Designing a minibinder against a Planctomycetota peroxiredoxin

Our target is a peroxiredoxin from Planctomycetota, possibly a single domain of it: MMRTFWTVLAVSFLLLGAYVTHADHPAAADGNKPTLVINLTNGADDLHAVVMGLHFAEHGLADGREVVIFFNVKAPPLARKGLDDSVRFKEMPPVRDMVAGLVKQGAKMVVCPMCAEITGVKEDELAPGIEMIQDRKQIFDHLHADSVVFTY

We start from this minibinder of 92 residues: NVDADRVLDELAQDPDLAVDFAANAYQDFMQLGDDMEEPYAAARQFIEARKSGDPQLMRQAMQRMLDILEERSPERAERLLERDARLLARQQ

The target site has two parts. A helical stretch carries Met114, Cys115, Glu117, Ile118 and Thr119, while loops supply Thr41, Asp45, Asn72, Val73, Lys74 and Gly120. Every structure and outcome here is a computed view of the interface, not a laboratory measurement. Each candidate makes one change to the best binder so far, the incumbent, and is compared with it.

1. We begin with Asp20→Trp in the binder's second helix. The starting design has no reliable placement on the target, so we cannot say what Asp20 touches. Predicted affinity is about the same, and we keep the starting design. Adding a large aromatic side chain here leaves the placement unresolved.

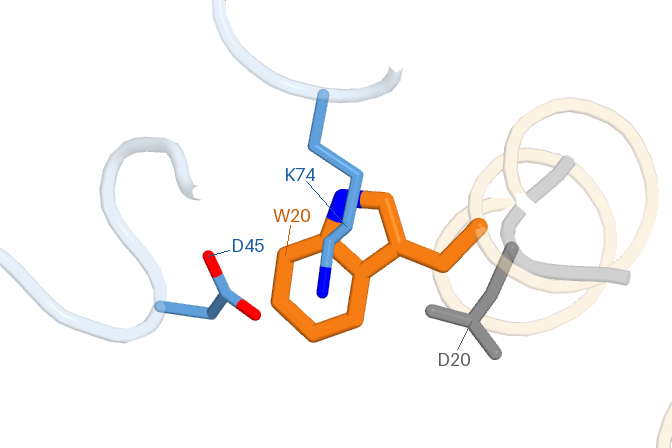
Asp20→Trp near target Asp45 and Lys74, with the old side chain in gray, the new one in orange and target residues in blue. These views use one predicted model apiece and draw its polar contacts as dashes; the text follows the consensus of the predictions, so the two can differ.

2. Further along that helix comes Gln27→Met, replacing an amide whose partners are unknown with a nonpolar chain of similar length. The predicted effect is neutral. This candidate also lacks a settled position, and the incumbent stays.

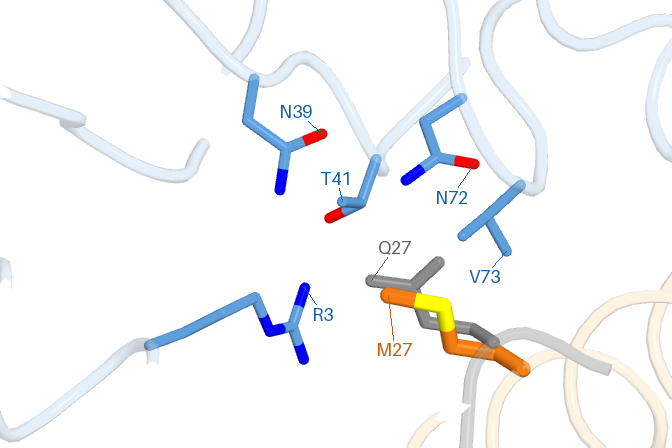
Gln27→Met, shown with target Arg3, Asn39, Thr41, Asn72 and Val73.

3. In the third helix, Ile47→Gln makes a hydrophobic position polar, again with no contacts to go on. The candidate underperforms in silico. Losing nonpolar surface may be the cost, but without a dependable complex that is a guess.

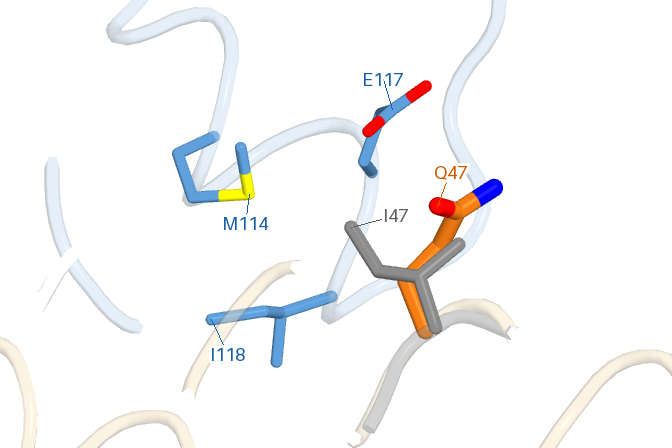
Ile47→Gln beside target Met114, Glu117 and Ile118.

4. Back in the second helix, Val19→Leu lengthens a side chain that has no assigned partner yet. Predicted affinity decreases. The docking remains uncertain, so contacts cannot tell us why.

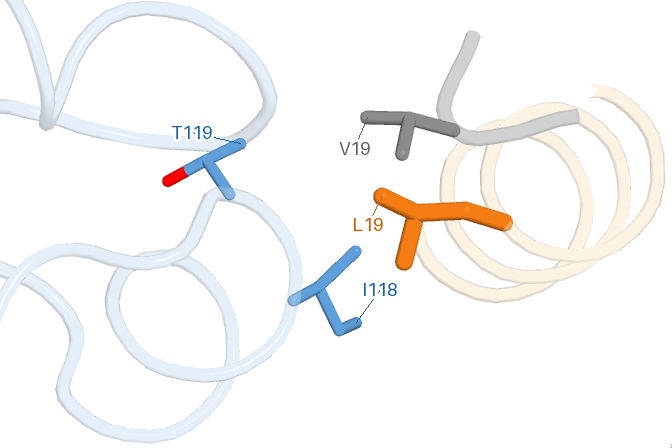
Val19→Leu beside target Ile118 and Thr119.

5. Ala22→Asp puts a charge on the same helix, in place of a methyl group with no known target contact. The predicted effect is negative. We still have no trustworthy interface, though aspartate's lower tendency to form helices could contribute.

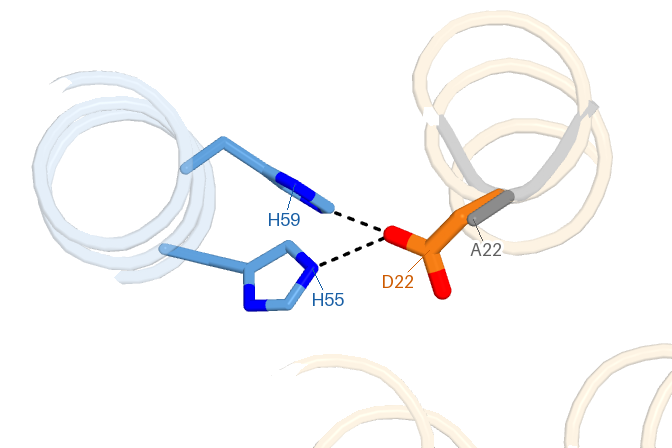
Ala22→Asp with target His55 and His59, the old binder laid onto the new pose.

6. Next is Asn24→Thr, also in the second helix, exchanging an amide of undetermined contacts for a branched alcohol. The modelled interaction is essentially unchanged. The binder again finds no definite seat, and the starting design remains the incumbent.

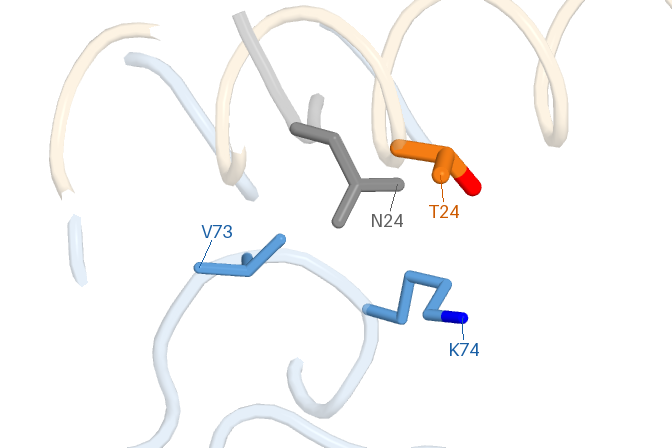
Asn24→Thr near target Val73 and Lys74.

7. Now take Met30→Gln, later in the second helix, where we likewise cannot assign the methionine any partners. Predicted affinity is far higher, and this candidate becomes the incumbent. We can now read an interface, in which Gln30 lightly brushes target Asn72, Val73, Cys112 and Cys115. An amide plausibly suits this partly polar spot better than methionine does, although such faint contacts hardly explain the size of the gain.

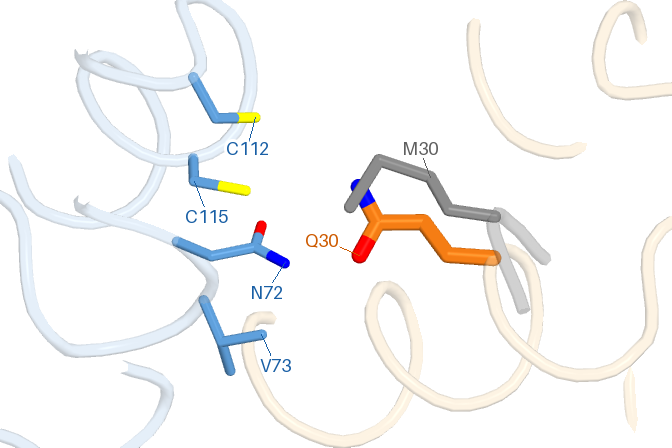
Met30→Gln among target Asn72, Val73, Cys112 and Cys115.

8. With Gln30 carried forward, we try Gln27→Ser, shortening a residue that rests against target Val73. The modelled interaction gets weaker. Serine still reaches Val73, but binder Tyr26 loses its contact with target Cys115. The longer glutamine may help hold this stretch of helix in position, and we retain it.

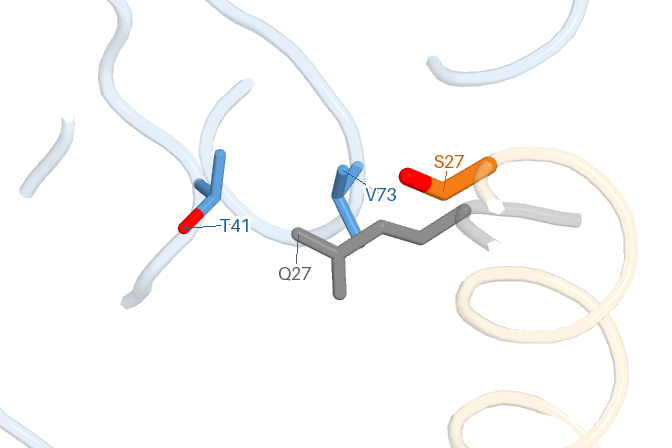
Gln27→Ser beside target Thr41 and Val73.

9. Asp16→Glu extends an acidic side chain early in the second helix, one that makes no lasting contact with the target. Predicted affinity holds about level, so the incumbent stands. Glutamate finds no regular partner either, and keeping the same charge away from the interface probably alters little.

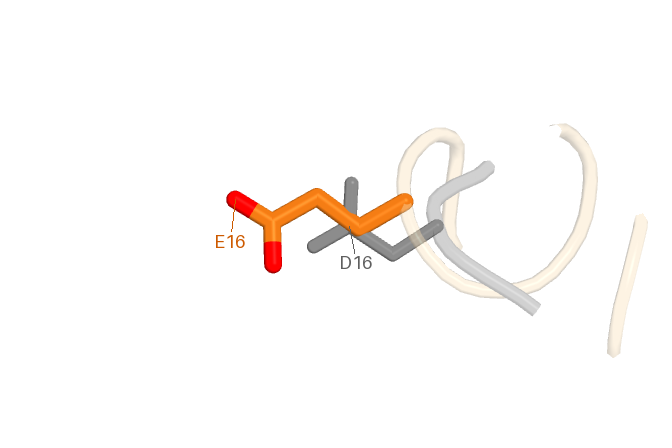
Asp16→Glu, with no target residue near enough to draw.

10. We return to position 19 with Val19→Gln. The valine now nestles against target Ile118 and Thr119. This candidate underperforms in silico. Glutamine meets the same residues, so the contacts alone do not explain it. Since leucine also lost ground in the starting design, a compact nonpolar side chain seems to fit best.

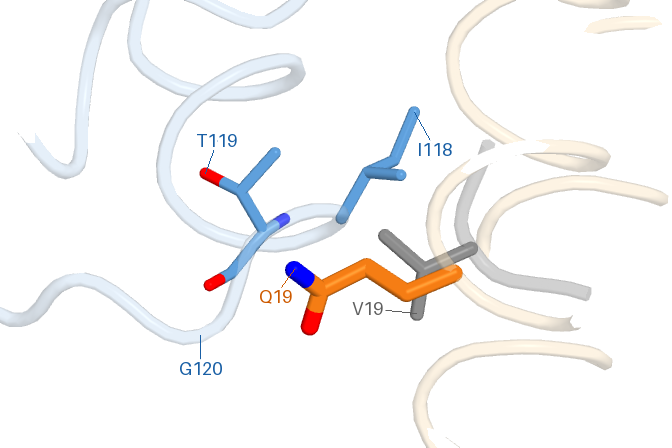
Val19→Gln with target Ile118, Thr119 and Gly120.

11. Met58→Arg takes us to the fourth helix, where the methionine has no consistent target contact. Predicted affinity increases, and Arg58 joins Gln30 in the incumbent. The arginine does not engage the target either. Elsewhere, binder Phe46 gains contact with target Ile118, while binder Arg44 stops leaning on target Met114. The benefit is presumably indirect, perhaps through a small shift in how the helices sit.

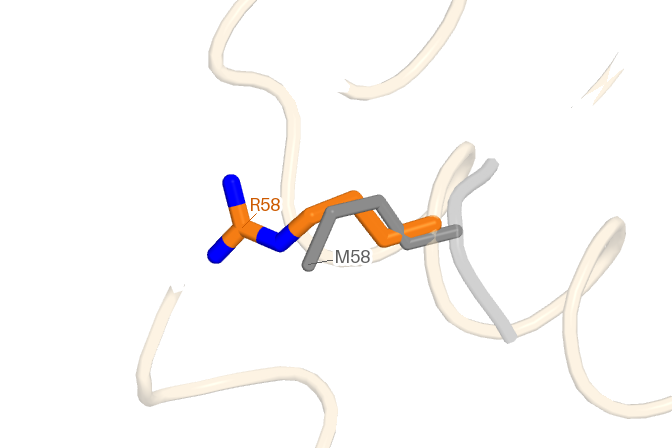
Met58→Arg, with no target residue within drawing range.

12. Ile47→Val trims one carbon from a third-helix residue lying against target Glu117 and Ile118. The candidate outperforms the incumbent in silico, so we carry Val47 forward too. Valine keeps both partners, and binder Tyr40 now meets target Met114. A smaller side chain that is still hydrophobic, unlike the earlier glutamine, may let this helix settle closer.

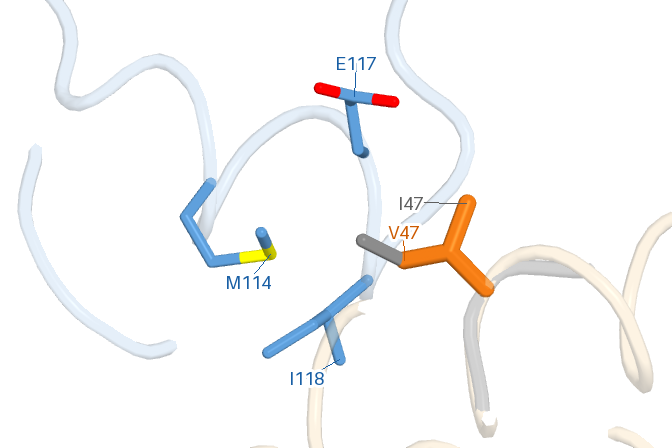
Ile47→Val with target Met114, Glu117 and Ile118, the old binder superimposed on the new pose.

13. Tyr26→Glu puts an acid in the second helix, replacing a ring that lies across target Met114, Cys115 and Ile118. The predicted effect is strongly negative. The binder no longer has a reliable placement at all. The ring probably anchors it by covering this largely nonpolar patch, where a carboxylate would be costly to bury.

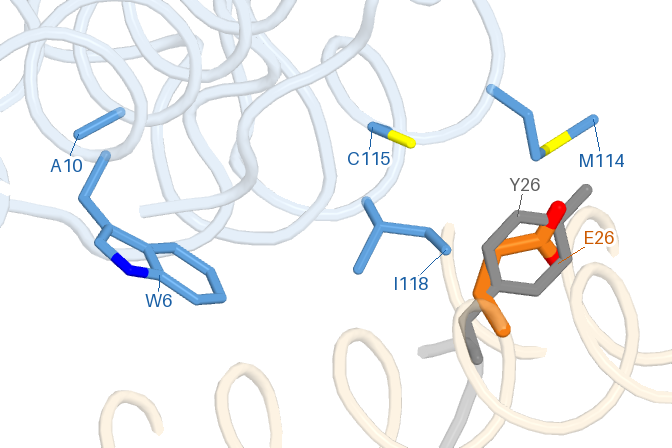
Tyr26→Glu, shown with target Trp6, Ala10, Met114, Cys115 and Ile118.

14. One turn earlier, Ala23→Met enlarges a residue that touches target Lys74. Predicted affinity is lower. Methionine trades that partner for target Val73, Cys115, Ile118 and Thr119, and binder Asp20 is no longer near the like charge of target Asp45. Both sound helpful, so the contacts offer no clear explanation. Perhaps the extra bulk disturbs a close fit that alanine allows.

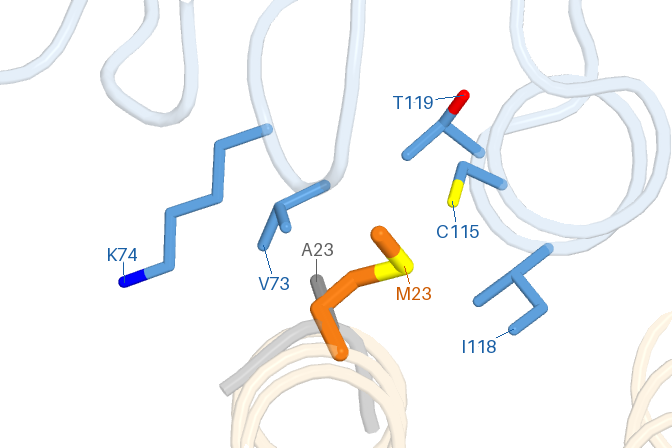
Ala23→Met among target Val73, Lys74, Cys115, Ile118 and Thr119.

15. Val47→Trp places a large ring where valine contacts target Glu117 and Ile118. The modelled interaction gets much weaker. Tryptophan keeps only Glu117, and although binder Ala43 picks up Ile118, binder Arg50 loses its hydrogen bond to the backbone of Glu117. The ring likely displaces the third helix, which agrees with valine being preferred to isoleucine.

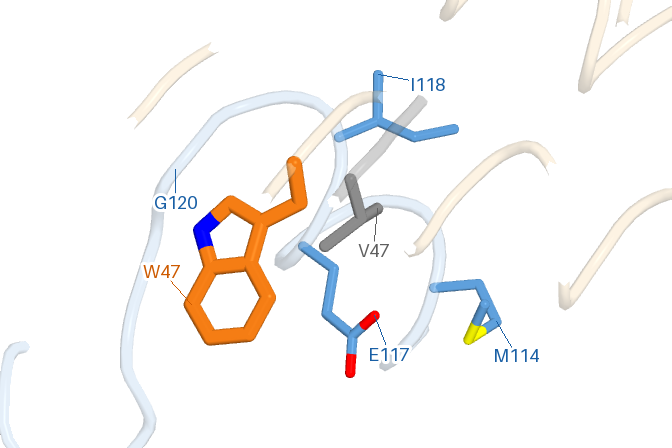
Val47→Trp beside target Met114, Glu117, Ile118 and Gly120.

16. Consider Gln27→Val. In the present incumbent, this glutamine forms a hydrogen bond to target Thr41 as well as resting on Val73. Predicted affinity decreases sharply. Valine preserves the Val73 contact, but the Thr41 bond goes, as does the one from binder Gln30 to target Asn72. Together with the serine result, this suggests a need for both reach and polarity. Methionine was tolerated earlier, possibly because there was no settled interface to disrupt.

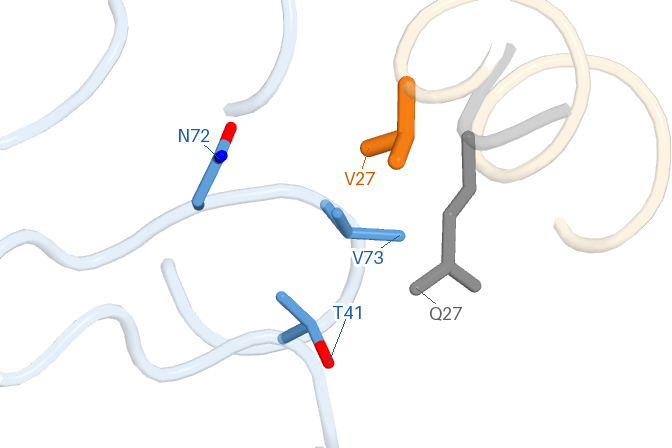
Gln27→Val near target Thr41, Asn72 and Val73.

The best design overall is candidate 12, which combines Met30→Gln, Met58→Arg and Ile47→Val. Its predicted affinity is far higher than that of the starting design, and its interface is modelled with confidence.

Here is its sequence: NVDADRVLDELAQDPDLAVDFAANAYQDFQQLGDDMEEPYAAARQFVEARKSGDPQLRRQAMQRMLDILEERSPERAERLLERDARLLARQQ

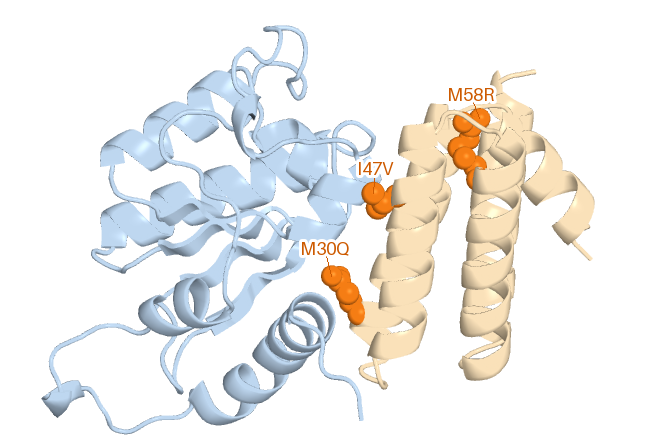
The whole final complex, with the target in pale blue, the binder in pale orange and the changed side chains Gln30, Val47 and Arg58 as orange spheres.

So what does this target want from a binder? The predictions favor a close nonpolar fit from the binder's second and third helices around target Met114, Cys115 and Ile118. An aromatic Tyr26 appears central, with compact hydrophobic valines at binder positions 19 and 47. Binder Tyr40, Ala43 and Phe46 add to that surface, while Arg44 forms a salt bridge with target Glu117 and Arg50 bonds to its backbone, though none of these five was varied.

Toward the target's loops, the predictions favor polar side chains with enough reach. Binder Gln27 and Gln30 form hydrogen bonds to target Thr41 and Asn72, respectively. Target Lys74 takes a salt bridge from binder Asp20 and a hydrogen bond from Asn24, with the small Ala23 alongside. Away from the interface, arginine is preferred to methionine at binder position 58. Like charges remain close, binder Asp20 to target Asp45 and binder Arg83 to target Lys74, and no candidate isolates their cost.

The predictions argue against replacing the ring at binder position 26 with an acid, shortening the glutamine at 27, introducing aspartate at 22, or putting larger or more polar side chains at 19 and 47. They also favor keeping position 23 small, where touching more of the target comes with lower predicted affinity.